User: The target is the thiosulfate oxidation carrier protein SoxY from Halothiobacillus.

Target sequence: MKKIVLASAIAALMIGTAHAANKAEVIVDSNQQFLEHMIPVNNSGITGTITVIPVAADKTKLVATIKGKNVAGPMPFSINLGRCDNSAAKVKYPLTDVVHGKSETVINAATGSLFQPDSLSFSLAESKSTPNKTVACGDIQ

Starting nanobody: DVQLQESGGGLVQAGGSLRLSCAASGSDLSTILVGWWRQAPGKEREFVARIFNGEDIVLADSVKGRFTISIDSAENTLALQMNRLKPEDTAVYYCFAKQFNSYWGQGTQVTVSS

Co-folded model of the target and the binder:
Amino acid sequence: MKKIVLASAIAALMIGTAHAANKAEVIVDSNQQFLEHMIPVNNSGITGTITVIPVAADKTKLVATIKGKNVAGPMPFSINLGRCDNSAAKVKYPLTDVVHGKSETVINAATGSLFQPDSLSFSLAESKSTPNKTVACGDIQ
Amino acid sequence: DVQLQESGGGLVQAGGSLRLSCAASGSDLSTILVGWWRQAPGKEREFVARIFNGEDIVLADSVKGRFTISIDSAENTLALQMNRLKPEDTAVYYCFAKQFNSYWGQGTQVTVSS
Repeated sequence: MKKIVLASAIAALMIGTAHAANKAEVIVDSNQQFLEHMIPVNNSGITGTITVIPVAADKTKLVATIKGKNVAGPMPFSINLGRCDNSAAKVKYPLTDVVHGKSETVINAATGSLFQPDSLSFSLAESKSTPNKTVACGDIQ
Repeated sequence: DVQLQESGGGLVQAGGSLRLSCAASGSDLSTILVGWWRQAPGKEREFVARIFNGEDIVLADSVKGRFTISIDSAENTLALQMNRLKPEDTAVYYCFAKQFNSYWGQGTQVTVSS
């Protein structure tokens, strides 16, 4: 049992008989999720976690929980090119704005493609009116 | 909980080879992200190599063509074959795993003499 992750198959695997499926359907471990973190920048006191969930071979669900003061939102949220160096880096994947400390986005990317060391980072801006003020960020590893 | 134990470090002359091994318990390495990082004295820990989901391999540019990363699924061990070693490869090498959380081994010393 090597691979083959298809997010829709997770429910089938939970119900199905104990047999290996083929055809991208069967990974005993297809529901493995990963945890990423954002640390405060610019003295914001804002932290975050992102649960990274494979939902199809070419799609990943990102569920973020943001803690700190003034997280009512909307707070622009993205995956950017490059490391978390507080650069105004180019947005690779725009994500759903954080509202009341929550964001949930499905992106068209294989989950493994997100784990490119030194290549991608999460970035959270203070507000839509201050989109250049980053308040939390974290390298994706 | 995932537990990781490195082995295979040591002293080797420049141009030589070493094979590092990392035995894992608590998770099937072929279903998560696993890899090697290293830290030389006084420097930040730096990426060396990783495998995602047993097949998606990335190597640092500084080791590409010299190092090979692999998983033995039957033994649930992660390996790093290091060839053509240079003094600049001297560091403590850490096995790591990203399941839901991230886990680190204790590290194994690799010393490459000139």

Advisor: All structures and binding outcomes here are computed predictions, untested by experiment.

User: Is the nanobody variant with p.Leu33Ile, p.Gln99Ala and p.Phe100Trp, numbered sequentially along the chain, worth pursuing?

Advisor: Yes, it is predicted to bind far better and becomes the parent sequence. In CDR1, Ile33 keeps leucine's contact with target Phe115 and adds Phe34, although binder Phe52 loses Phe115. In CDR3, Ala99 gives up packing against target Gln32, while Trp100 retains phenylalanine's contacts and also reaches target Thr51. Broader hydrophobic packing may explain the gain, but no replacement is isolated.

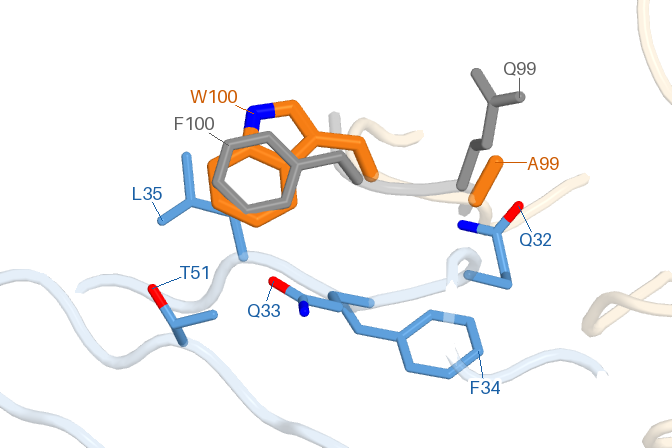
The replacements p.Phe100Trp and p.Gln99Ala beside target Gln32 to Leu35 and Thr51, with old side chains gray, new ones orange and target residues blue. Only one of the repeated predictions is pictured each time, with dashes for its possible hydrogen bonds; some don't hold up in repeat predictions, and the text doesn't count them.

User: Label p.Ile33Pro with p.Arg50Ser and p.Phe52His as gain, loss or neutral.

Advisor: A large predicted loss. In the parent sequence, CDR2's Arg50 hydrogen-bonds to the backbone of target Gly112 and Phe115, while binder Ile33 and Phe52 both rest against target Phe34. The variant cannot be placed reliably, perhaps because both kinds of support weaken together.

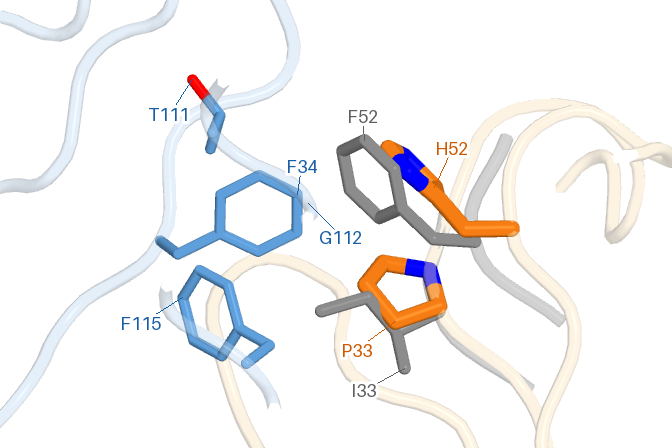
The replacements p.Phe52His and p.Ile33Pro, overlaid on the parent's pose near target Phe34, Thr111, Gly112 and Phe115.

User: If we introduce p.Thr31Asn, p.Arg50Lys and p.Asp56Glu, should we expect improvement?

Advisor: No, expect a decline. Lys50 keeps the bond to target Phe115 but loses Gly112, suggesting that arginine's branched tip matters beyond its charge. CDR1 position 31 trades packing against target Asp29 for a graze of Gln32, and CDR2 position 56 stays peripheral.

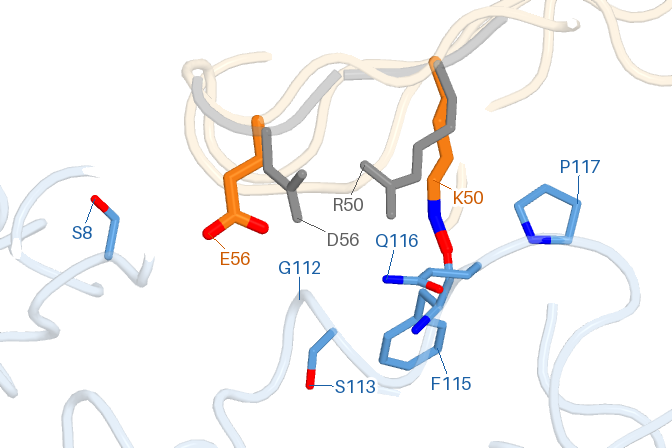
The replacements p.Arg50Lys and p.Asp56Glu near target Gly112, Ser113 and Phe115.

User: Is p.Ile33Leu with p.Phe52Leu and p.Ala99Gly worth pursuing?

Advisor: No, predicted binding is far worse. Leu33 loses target Phe34, and Leu52 loses target Thr111 and Gly112. Beside the flexible Gly99, Trp100 loses its packing against target Phe34 and its backbone hydrogen bond to Leu35. Framework Trp37 also parts from target Pro117.

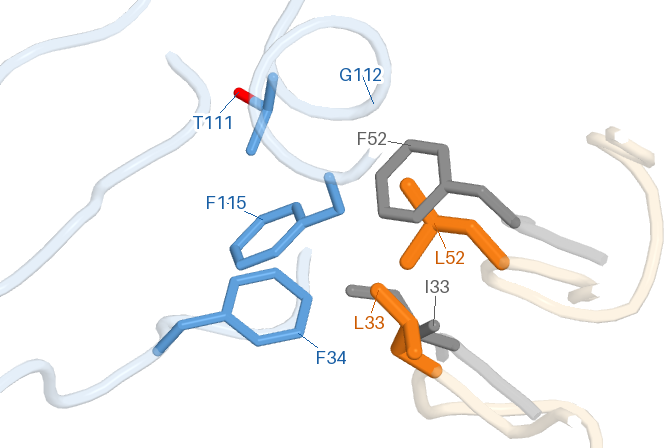
The replacements p.Phe52Leu and p.Ile33Leu with target Phe34, Thr111, Gly112 and Phe115.

User: Gain, loss or neutral for p.Thr31Ile with p.Trp100Gly?

Advisor: A large computed loss. Ile31 now meets target Asn31 and Gln32, but binder Ile32 loses Gln32. Gly100 bonds to the backbone of target Gln33 and Leu35, yet all of tryptophan's packing disappears. The added hydrogen bonds apparently cannot compensate.

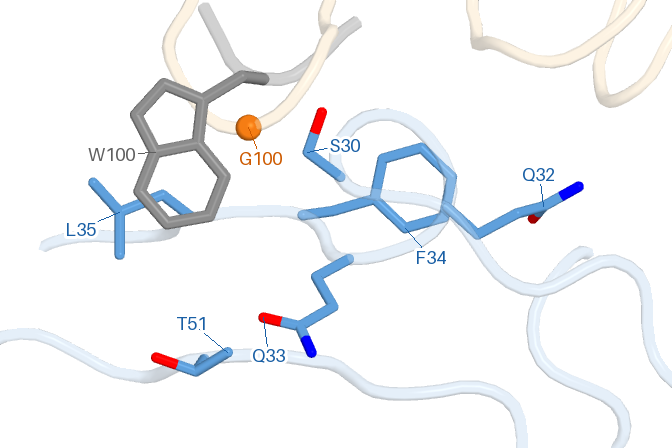
The replacement p.Trp100Gly beside target Gln33, Phe34, Leu35 and Thr51.

User: Should p.Arg50Ser with p.Glu55Asp improve the binder?

Advisor: No, expect a steep decline, with no dependable bound structure. CDR2's Glu55 has no stable target contact, so the likelier cause is that serine is too short to reproduce Arg50's hydrogen bonds.

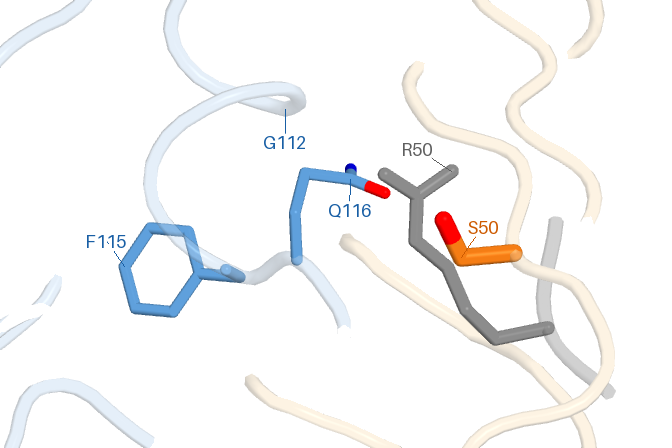
The replacement p.Arg50Ser near target Gly112, Phe115 and Gln116.

User: Is p.Arg50Thr with p.Asn53Arg and p.Trp100Tyr worth pursuing?

Advisor: No, it is predicted to bind much worse. Its placement is too uncertain to read new contacts. CDR2's Asn53 has no steady contact to lose, and removing Arg50 is again a plausible cause, though the other replacements may contribute.

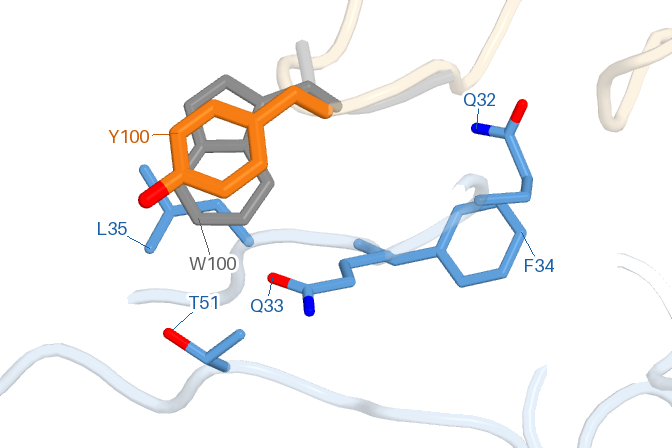
The replacement p.Trp100Tyr with target Gln32 to Leu35 and Thr51.

User: How would you label p.Phe52Asn with p.Asp56Glu and p.Trp100Tyr?

Advisor: A large predicted loss, again without a trustworthy pose. Small, polar asparagine probably cannot replace the Phe52 ring against target Phe34, Thr111 and Gly112, but this round does not separate the replacements.

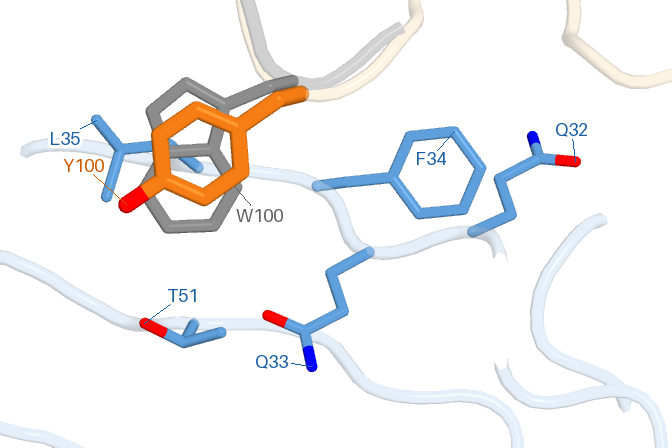
The replacement p.Trp100Tyr beside target Gln33, Phe34, Leu35 and Thr51.

User: If we introduce p.Val58Phe and p.Phe96Trp, should the binder improve?

Advisor: Yes, improvement is expected, and this becomes the parent sequence. In CDR2, Phe58 packs against target Gln116, which valine only brushes. In CDR3, Trp96 reaches target Gln141 from a previously idle position, and binder Lys98 also gains contact with Gln141. The larger side chains seem to close gaps.

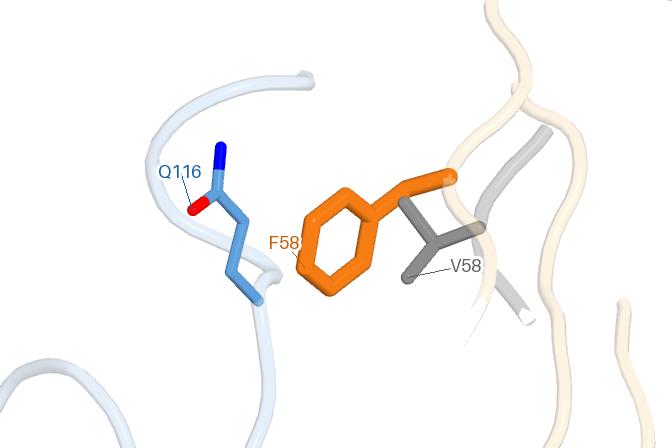
The replacement p.Val58Phe next to target Gln116.

User: Is p.Phe52Tyr with p.Trp100Phe worth pursuing?

Advisor: Yes, modelled binding is better, and both enter the parent sequence. Tyr52 meets the same target residues as phenylalanine. Phe100 keeps target Gln33, Phe34 and Leu35 but loses Thr51, so that contact appears dispensable. The contacts do not explain the gain.

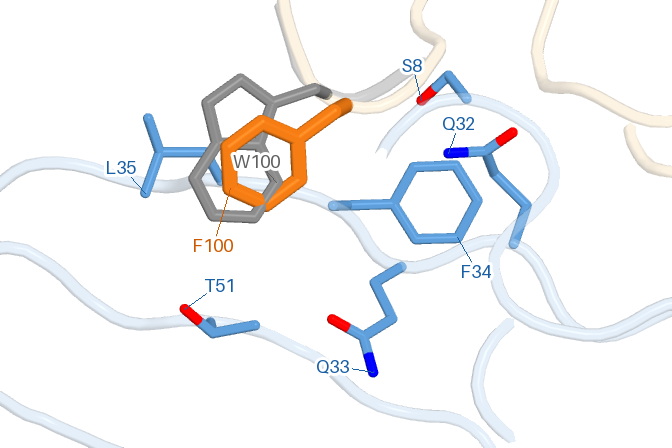
The replacement p.Trp100Phe with target Gln32 to Leu35 and Thr51.

User: Label p.Ile33Asn with p.Asp56Asn as gain, loss or neutral.

Advisor: A large predicted loss, with no reliable placement. Asp56 only grazes target Gly112, whereas Ile33 sits against target Phe34 and Phe115. A polar amide probably suits those rings poorly.

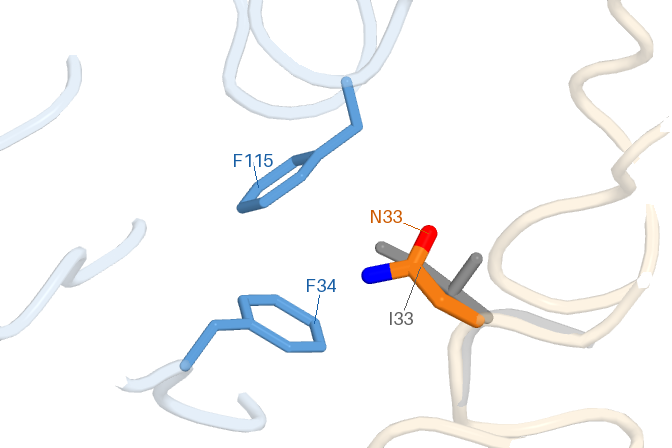
The replacement p.Ile33Asn, overlaid on the parent's pose beside target Phe34 and Phe115.

User: Should we expect improvement from p.Lys98Tyr with p.Phe100Met?

Advisor: No, expect a sharp decline, and no convincing complex emerges. Lys98 lies against target Phe34, Phe115 and Gln141, bonds to the Leu35 backbone and forms a salt bridge with Glu36. Tyrosine lacks that charge, and methionine removes the ring at binder position 100. Either could matter.

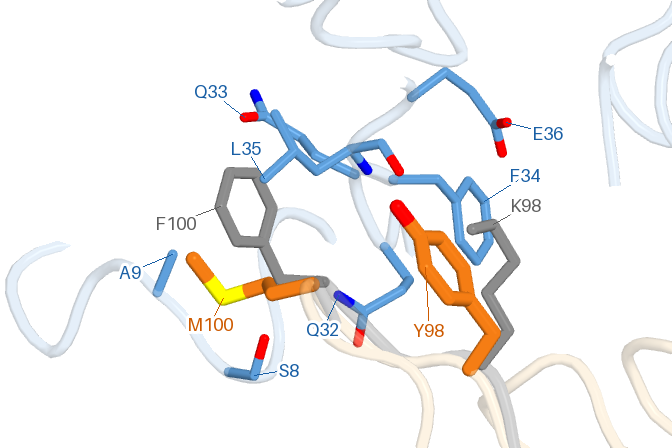
The replacements p.Lys98Tyr and p.Phe100Met, overlaid on the parent's pose near target Gln32 to Glu36.

User: Is p.Ser30Ile with p.Arg50Tyr and p.Asp56Glu worth pursuing?

Advisor: No, computed binding is far worse, and the pose is unresolved. CDR1's Ser30 has no steady contact and Asp56 is marginal, so suspicion falls on tyrosine failing to reproduce Arg50's bonds to the target backbone.

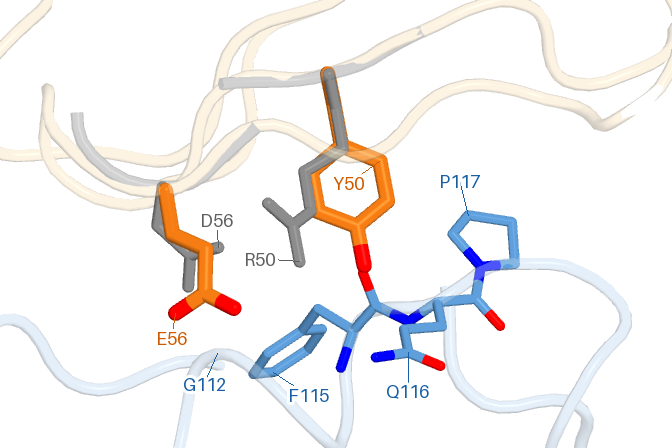
The replacements p.Arg50Tyr and p.Asp56Glu, overlaid on the parent's pose near target Gly112 and Phe115 to Pro117.

User: Gain, loss or neutral for p.Ser30Arg with p.Phe100Tyr?

Advisor: Neutral in the prediction, so the parent sequence stays. Arg30, like serine, finds no stable partner, and Tyr100 preserves phenylalanine's packing and backbone bond. This suggests that the earlier Tyr100 variants suffer mainly from their other replacements.

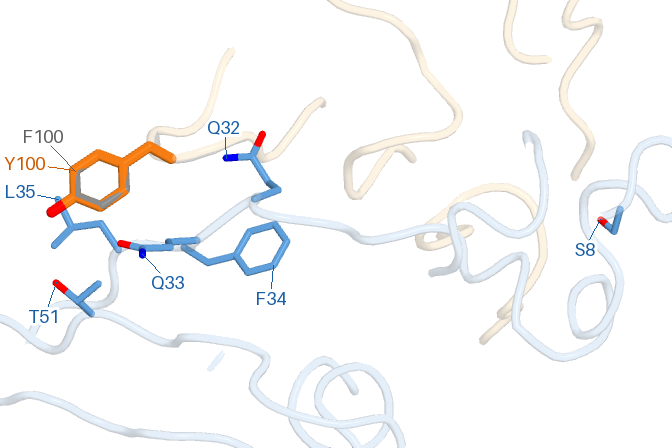
The replacement p.Phe100Tyr beside target Gln33, Phe34 and Leu35.

User: If we introduce p.Asp56Ile and p.Phe58Val, should binding improve?

Advisor: No, expect a large decline. The binder shifts, with Ile56 packing against target Gly112 and binder Arg50 against target Phe115. However, Val58 only skims target Gln116, where the parent's ring covers Gln116 and Pro117. That loss may outweigh the new contacts.

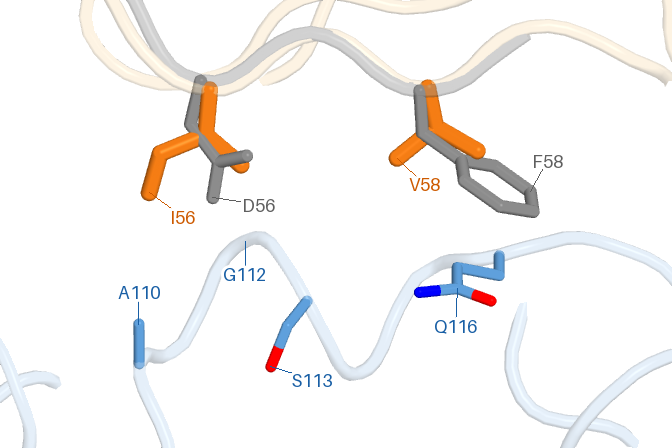
The replacements p.Phe58Val and p.Asp56Ile near target Gly112 and Gln116, with the old binder overlaid on the new pose.

User: Is p.Phe58Leu with p.Ala99Gly worth pursuing?

Advisor: No, it is predicted to bind far worse. Leu58 keeps target Gln116 but loses Pro117. Gly99 retains alanine's faint contacts but may loosen CDR3, so the cause could lie at either position.

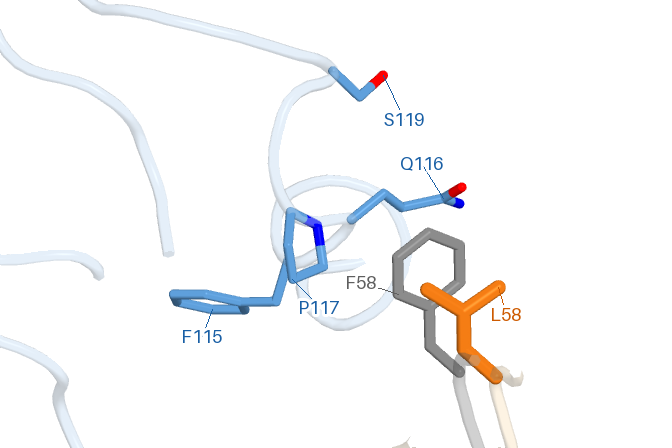
The replacement p.Phe58Leu near target Phe115, Gln116, Pro117 and Ser119.

User: Which design is best overall, and what does this target want?

Advisor: The best carries p.Leu33Ile, p.Phe52Tyr, p.Val58Phe, p.Phe96Trp and p.Gln99Ala, with position 100 back at phenylalanine. Its interface is confidently modelled, and it is predicted to bind far better than the start.

Final sequence: DVQLQESGGGLVQAGGSLRLSCAASGSDLSTIIVGWWRQAPGKEREFVARIYNGEDIFLADSVKGRFTISIDSAENTLALQMNRLKPEDTAVYYCWAKAFNSYWGQGTQVTVSS

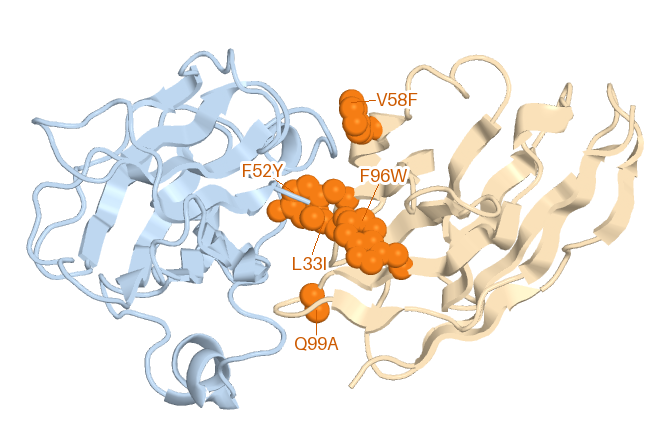
The whole final complex, with the target pale blue, the binder pale orange and side chains differing from the start as orange spheres.

The predictions favor hydrophobic packing around target Phe34 and Phe115, supplied by binder Ile33 and aromatic rings at 52 and 100, with the backbone of 100 paired to target Leu35. They also favor Arg50 for bonding to the backbone of target Gly112 and Phe115, and Lys98 opposite target Glu36. Large aromatics at binder positions 58 and 96 extend the interface to target Gln116, Pro117 and Gln141.

They disfavor replacing binder Arg50 or Lys98, putting proline or a polar residue at 33, shrinking 52 or 58, and using glycine at 99 or 100. Because every round combines replacements, these preferences for individual positions remain inferences.